Designing a minibinder against a Streptomyces inhibitor I9 domain-containing protein

The target is an inhibitor I9 domain-containing protein from an unclassified Streptomyces, possibly a single domain of it: MIRYVGQSAGAAAAAPADWPTYLITVRRGLDPGTVARSYGITPVHVYRHALNGFAAPLSPEQVTALQETPLVESVEEDGAASGAGATA

The starting design is a 74-residue minibinder: MSLREIEAFLNRNAPRNARGRPLFEAFVREVDEGPPELVIRFRRRPSRALLRGVRRNLAEFARRHGLRLRIEVP

Predicted starting complex, target first:
């Protein structure tokens, strides 16, 4: 089995290919881009209009950190909101 | 901003899933009386946290643009 030890480090948004993408809802009044950067996260998308949040691939350690901070209202794996029972 | 431009803006700025598909569609419709409605139609049932976040941001947006917010959940 080959592990990618040579992953592109220059692309700060380039998390390992096997990290799921998460949707993060950031506490009202905080800038979601700034919150992401304070955790060393380069978001794939930053939302400021329809949602105050960002999307990013996250390691398990980053997920845990975001779940524990009061700056974040929710951490959802992308696809979790479309999980079992959501489709009519 | 025109009603058509509002639709385009919100559809362009809708949160997206991992496949790049927007989580909702946005429409503005005129009604017989009262302000036009900004309709947000979710493709799939959102989590409570996502719905709360979207409702909060778009209620403010709708107020600023003279629209009445309506959210449709499957």
């Amino acid at each position: 089995m080959i592990r990618y030890v040579g992953q592109s480090a220059g692309a700060a948004a380039a998390a390992p290919a096997d990290w799921p993408t998460y949707l993060i809802t950031v506490r009202r009044g905080l800038d979601p881009g700034t919150v992401a950067r304070s955790y060393g996260i380069t978001p794939v998308h930053v939302y400021r209009h329809a949602l105050n949040g960002f999307a990013a691939p996250l390691s398990p350690e980053q997920v845990t950190a975001l779940q524990e901070t009061p700056l974040v209202e929710s951490v959802e794996e992308d696809g979790a909101a479309s999980g079992a029972g959501a489709t009519a | 901003m025109s009603l058509r431009e509002i639709e385009a803006f919100l559809n362009r700025n809708a949160p997206r899933n991992a496949r790049g598909r927007p989580l909702f569609e946005a429409f503005v419709r005129e009604v017989d009386e009262g302000p036009p409605e900004l309709v947000i139609r979710f493709r799939r049932r959102p989590s409570r946290a996502l719905l709360r976040g979207v409702r909060r941001n778009l209620a403010e947006f709708a107020r600023r643009h003279g629209l009445r917010l309506r959210i449709e959940v499957p």

Every structure and binding effect described here is a computed prediction, however plausible, and none has been measured.

What happens when the starting binder receives N17D+N57S? The pair is expected to hurt badly, leaving no reliable binding pose, and is dropped. The binder's loop residue N17 grazes target D78, while N57, in its second helix, packs against target A50 and L51. Aspartate may be repelled by D78, and serine may be too short to maintain the packing.

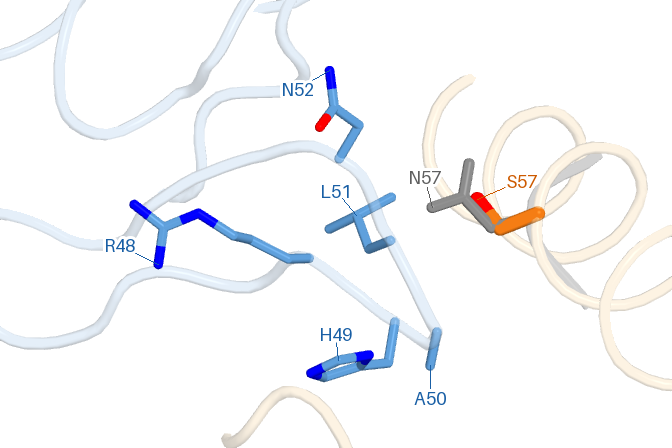
N57S overlaid on the earlier pose near target R48, H49, A50, L51 and N52, with the old side chain gray, the new one orange and target residues blue. Throughout, dashed lines are the polar contacts of just the one model drawn; the text goes by what most predictions agree on, which may be fewer bonds.

How does the starting design fare with R16H+L50Q? These mutations are predicted to destabilize the complex severely, and its pose becomes uncertain. The binder's loop residue R16 hydrogen-bonds to target Y47 through its backbone, which histidine could also do. Binder L50, in the second helix, rests on target L23 and L51, so putting polar glutamine against those leucines is the likelier problem.

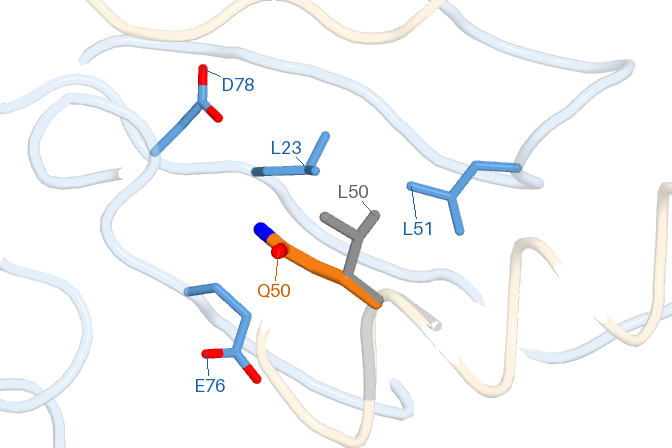
L50Q with target L23, L51, E76 and D78.

What do the loop mutations A18L+P74F do? They are expected to hurt greatly, and the binder no longer settles in a clear position. Binder A18 lies against target D78 and hydrogen-bonds to it through the backbone, a close approach that leucine might crowd. Binder P74 has no lasting contact with the target, though its replacement is not tested separately.

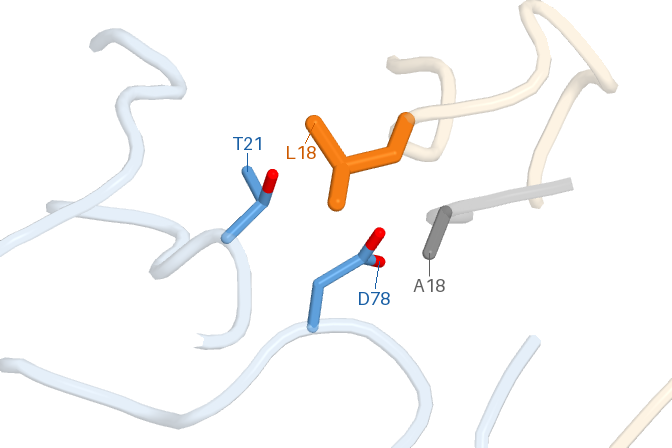
A18L with target T21 and D78.

How about A18N+L50K? The model predicts strong destabilization, with no dependable pose. Lysine brings a charge to the spot where binder L50 meets the hydrophobic target residues L23 and L51. Asparagine adds bulk where binder A18 nestles against target D78. Either could account for the result.

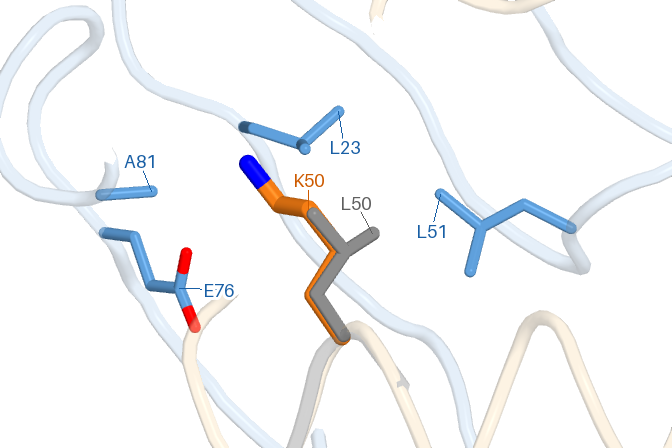
L50K overlaid on the earlier pose near target L23, L51, E76 and A81.

What follows from N17D+F24R? This step is expected to hurt a great deal, and the placement of the binder becomes unclear. F24, on the binder's first strand, covers target A50, whose methyl group offers nothing to arginine's charge. N17D again puts an acid near target D78, but both of its appearances involve another suspect mutation.

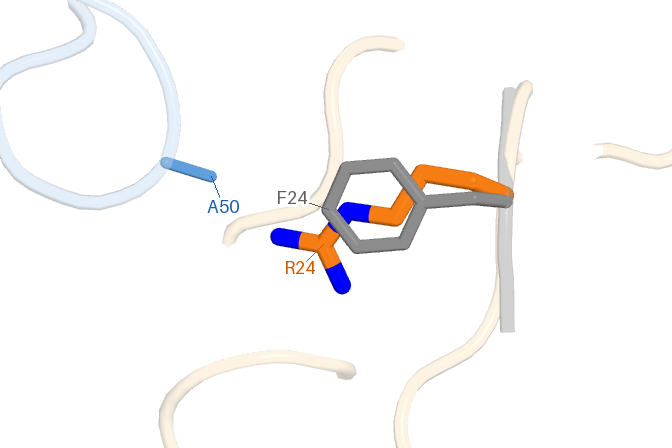
F24R overlaid on the earlier pose near target A50.

What is the effect of F9K+A14G? The complex is predicted to be much less stable, without a trustworthy pose. F9, in the binder's first helix, packs against target H49, and lysine lacks its flat aromatic face. Binder A14 only brushes target Y47, but glycine could loosen the loop that carries several neighboring contacts.

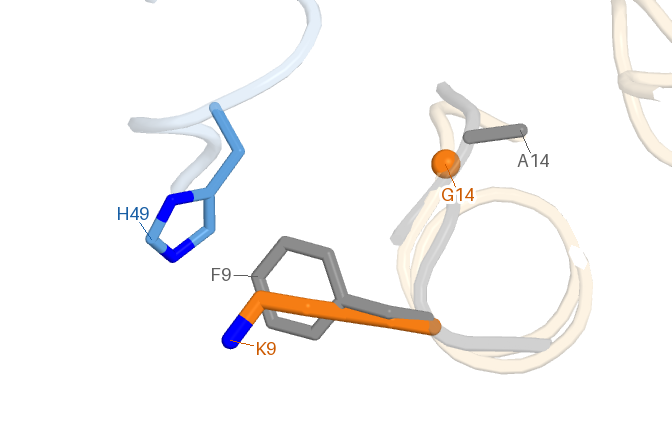
F9K+A14G overlaid on the earlier pose near target H49.

Where does N13L+R44G lead? It is expected to hurt substantially, and no convincing pose emerges. N13, in the binder's first helix, also leans on target H49, which may suit a polar amide better than a branched leucine. Binder R44 makes only glancing contact with target T87, so any harm from glycine might come through loop flexibility.

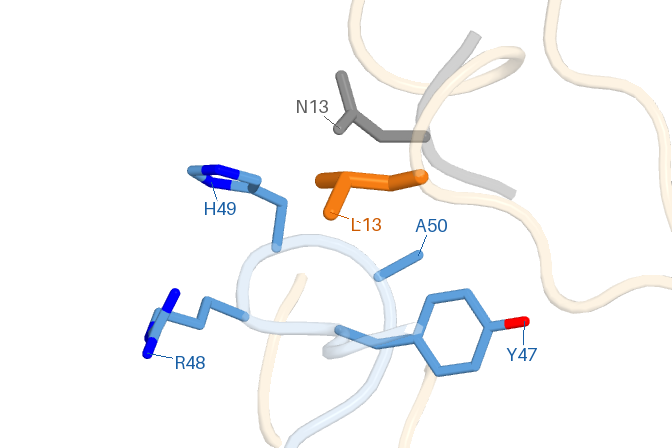
N13L overlaid on the earlier pose near target Y47, R48, H49 and A50.

What about V54Y+N57D, both in the binder's second helix? Together they are predicted to destabilize the complex sharply, leaving its geometry unresolved. Binder V54 lightly touches target A50 and L51, and binder N57 packs against the same pair. Tyrosine may not fit there, while aspartate would press a charge against nonpolar side chains.

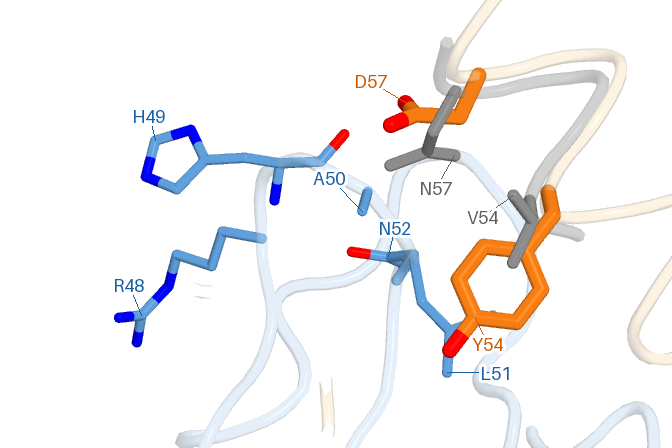
V54Y+N57D overlaid on the earlier pose near target R48, H49, A50, L51 and N52.

How does L50H+P74L compare with the starting design? It is expected to hurt heavily, with no well-defined pose. Binder P74 makes no regular contact, so attention falls on binder L50 and its packing against target L23 and L51. Glutamine, lysine and histidine here have all accompanied large predicted losses, suggesting that the patch prefers a hydrophobic partner.

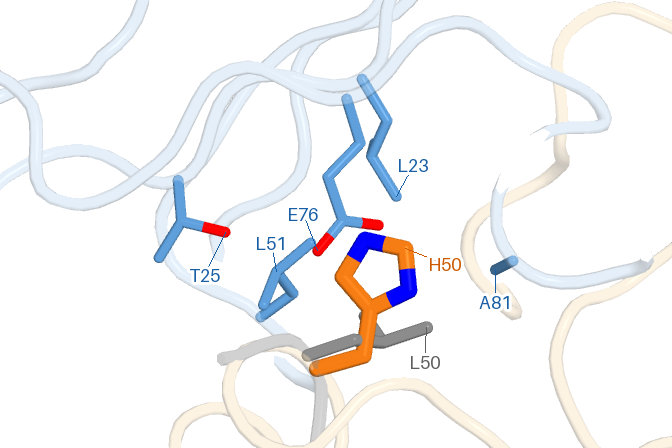
L50H overlaid on the earlier pose near target L23, T25, L51, E76 and A81.

What comes of the loop mutations P15I+E30Y? They are predicted to stabilize the complex, and this becomes the best design so far. Binder P15 packs against target Y47 and L51, and isoleucine keeps those contacts while also reaching L23 and A50. Binder position 30 stays off the interface before and after. Fuller coverage of the hydrophobic patch is the likely explanation, although the mutations are not separated.

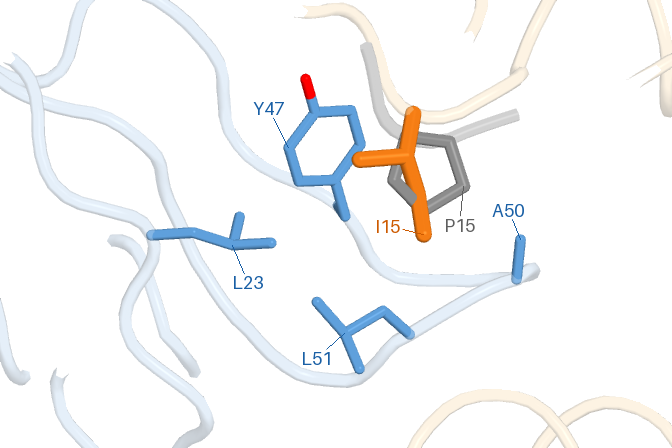
P15I with target L23, Y47, A50 and L51.

What does I15K+L58Y do to this design? The pair is expected to hurt severely, giving no reliable pose, and is not kept. Lysine puts a charge where binder I15 nestles among target L23, Y47, A50 and L51. In the binder's second helix, L58 sits against target A50, where a larger tyrosine could obstruct the fit.

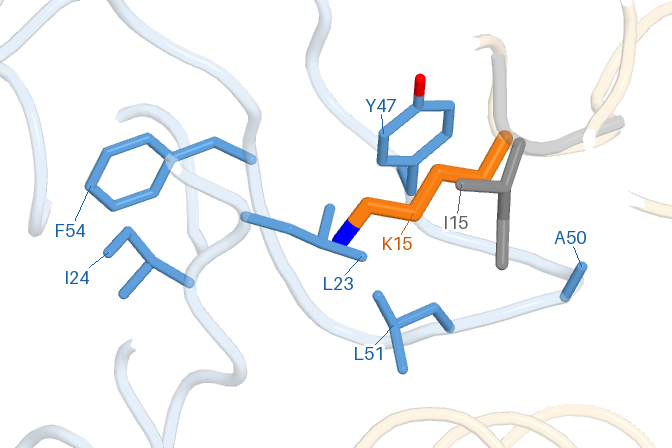
I15K overlaid on the earlier pose near target L23, I24, Y47, A50, L51 and F54.

How does the best design so far respond to R44S+E60D? This step is expected to help, and both mutations are carried forward. E60, in the binder's second helix, has no persistent contact, whereas D60 forms a salt bridge with target R28. The shorter acid may position its charge better. Binder position 44 now makes no regular contact as either arginine or serine, and binder A18 gains packing against target T21 and D78. The salt bridge is a plausible contributor, though neither mutation is isolated.

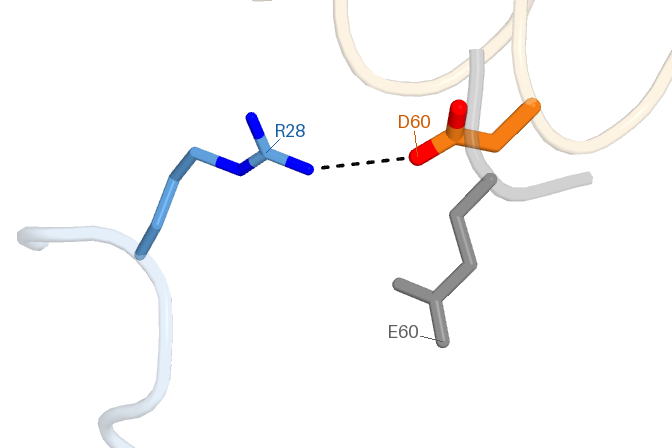
E60D with target R28.

What is the result of R16W+R56Q? The prediction is a far less stable complex, so neither is retained. Binder W16 keeps the backbone hydrogen bond to target Y47. In the binder's second helix, Q56 still packs against target R28 and removes the like-charge pairing with it, but loses the salt bridge to target E73. Binder A18 also stops packing against target D78. These losses may outweigh any relief from repulsion.

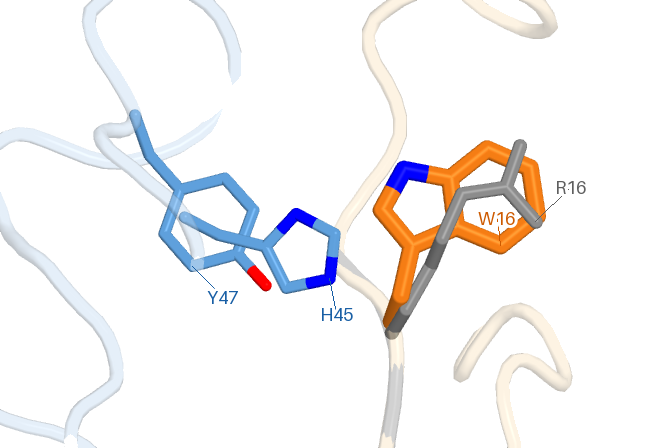
R16W with target H45 and Y47.

What happens with F9L+I15P? It is expected to hurt considerably, and the pose becomes uncertain. Restoring proline gives up the wider reach of binder I15 across target L23, Y47, A50 and L51. Yet the starting design holds a pose with that proline, so losing the aromatic ring of binder F9 against target H49 may also matter.

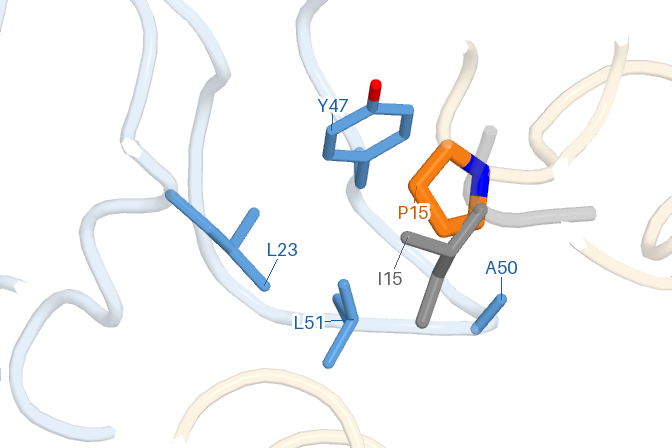
I15P with target L23, Y47, A50 and L51.

How does A18S+S47A turn out? These loop mutations are predicted to destabilize the complex greatly, with no clear pose remaining. Alanine lacks the hydroxyl with which binder S47 can hydrogen-bond to target E76. Serine, meanwhile, adds a hydroxyl where binder A18 fits against target T21 and D78. Both changes are small, but each alters an existing contact.

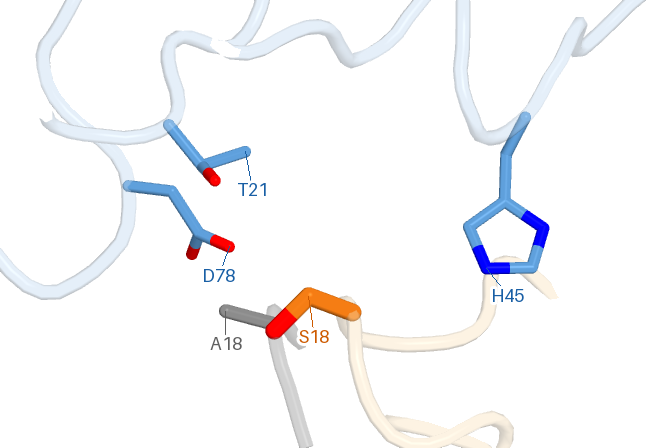
A18S with target T21, H45 and D78.

What about F24I+R56E? The combination is expected to hurt markedly. Binder I24 only skims target A50, which phenylalanine covers, and binder A18 loses its packing against target T21. Binder E56 still rests on target R28, but forms no salt bridge with it and loses the one to target E73. As with glutamine, the result suggests that arginine is useful here despite the nearby positive charge.

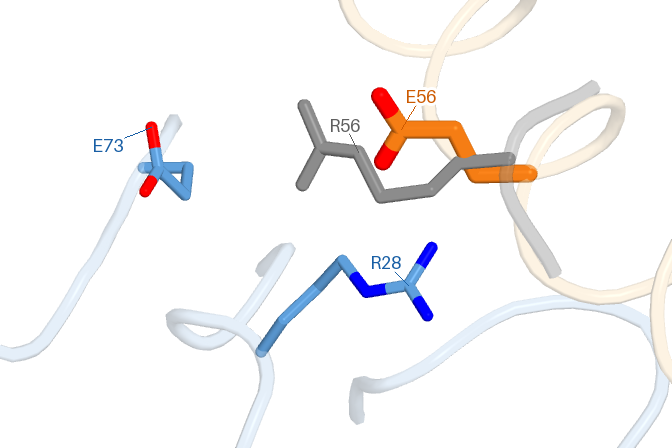
R56E with target R28 and E73.

What effect does A18G+V54L have? A large destabilization is predicted, and the binder finds no dependable position. Glycine removes the methyl group that binder A18 sets against target T21 and D78, and makes the loop more flexible. Leucine enlarges binder V54 at the edge of target A50 and L51, where there may be little spare room.

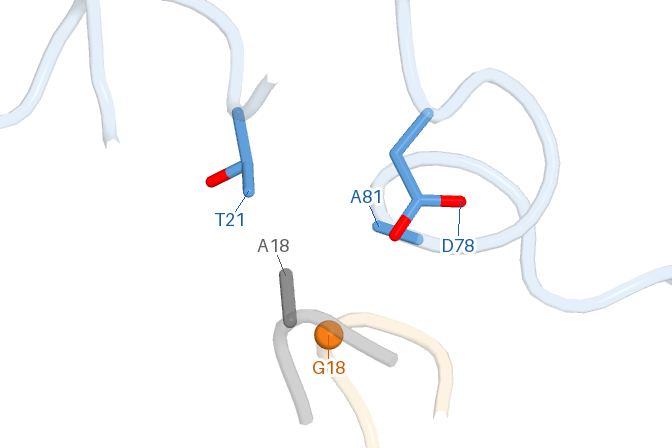
A18G with target T21, D78 and A81.

How do the loop mutations N17S+Y30E fare? They are expected to help, producing a new best design so far. Binder S17 grazes target D78 just as asparagine does, and binder position 30 returns to its original glutamate, still away from the target. The contacts do not explain the gain. The reversal does suggest that the earlier improvement owes more to I15 than to Y30.

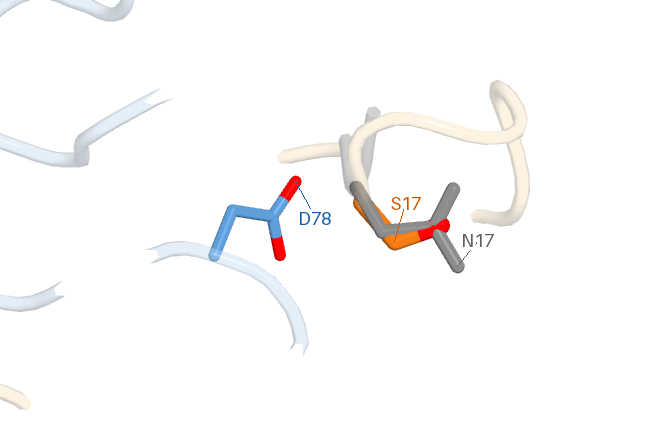
N17S with target D78.

What does A18S+V54F do to that design? It is predicted to destabilize the complex strongly, leaving no credible pose, and is discarded. Serine again disturbs the spot where binder A18 meets target T21 and D78. Phenylalanine, like tyrosine and leucine before it, may overfill the space that binder V54 occupies beside target A50 and L51.

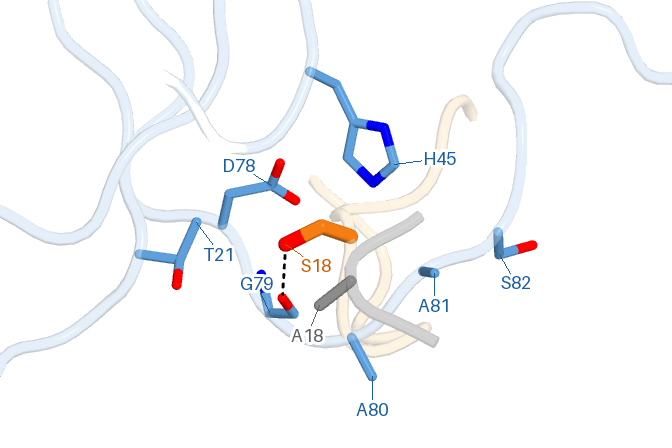
A18S with target T21, H45, D78, G79, A80, A81 and S82.

The best design overall carries P15I+N17S+R44S+E60D and is predicted to bind far better than the starting design, with a well-defined interface. Its sequence is: MSLREIEAFLNRNAIRSARGRPLFEAFVREVDEGPPELVIRFRSRPSRALLRGVRRNLADFARRHGLRLRIEVP

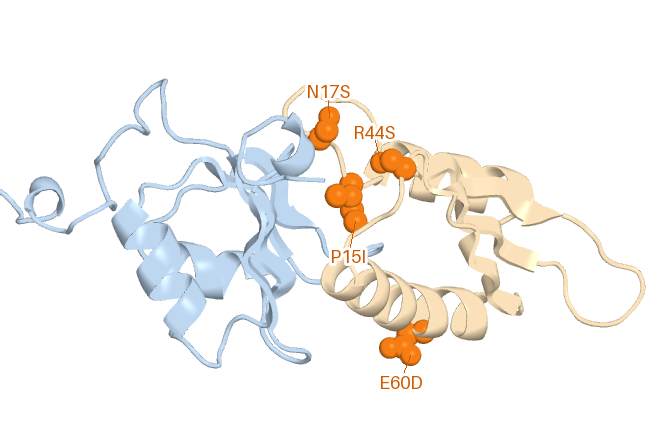
The final complex, with the target pale blue, the binder pale orange and side chains that differ from the start as orange spheres.

The predictions favor a binder that covers the target's L23, Y47, A50 and L51 with well-fitted hydrophobic side chains. Binder I15 spans this patch, supported by L50, F24 and L58, while binder F9 and N13 pack against target H49. Binder N57 rests on target L51 and, in the final model, hydrogen-bonds to the backbone of target R48.

Around that center, the favored contacts are mostly polar. The backbones of binder R16 and A18 hydrogen-bond to target Y47 and D78, with the alanine also fitting against target T21. Binder S47 hydrogen-bonds to target E76, and binder R56 and D60 form salt bridges with target E73 and R28, respectively.

The predictions disfavor polar or charged replacements at binder positions 15 and 50, loss of the aromatic rings at 9 and 24, larger residues at 54, and replacement of A18, R56 or N57. Because every step pairs mutations, these preferences are inferences, best supported where several different substitutions point the same way.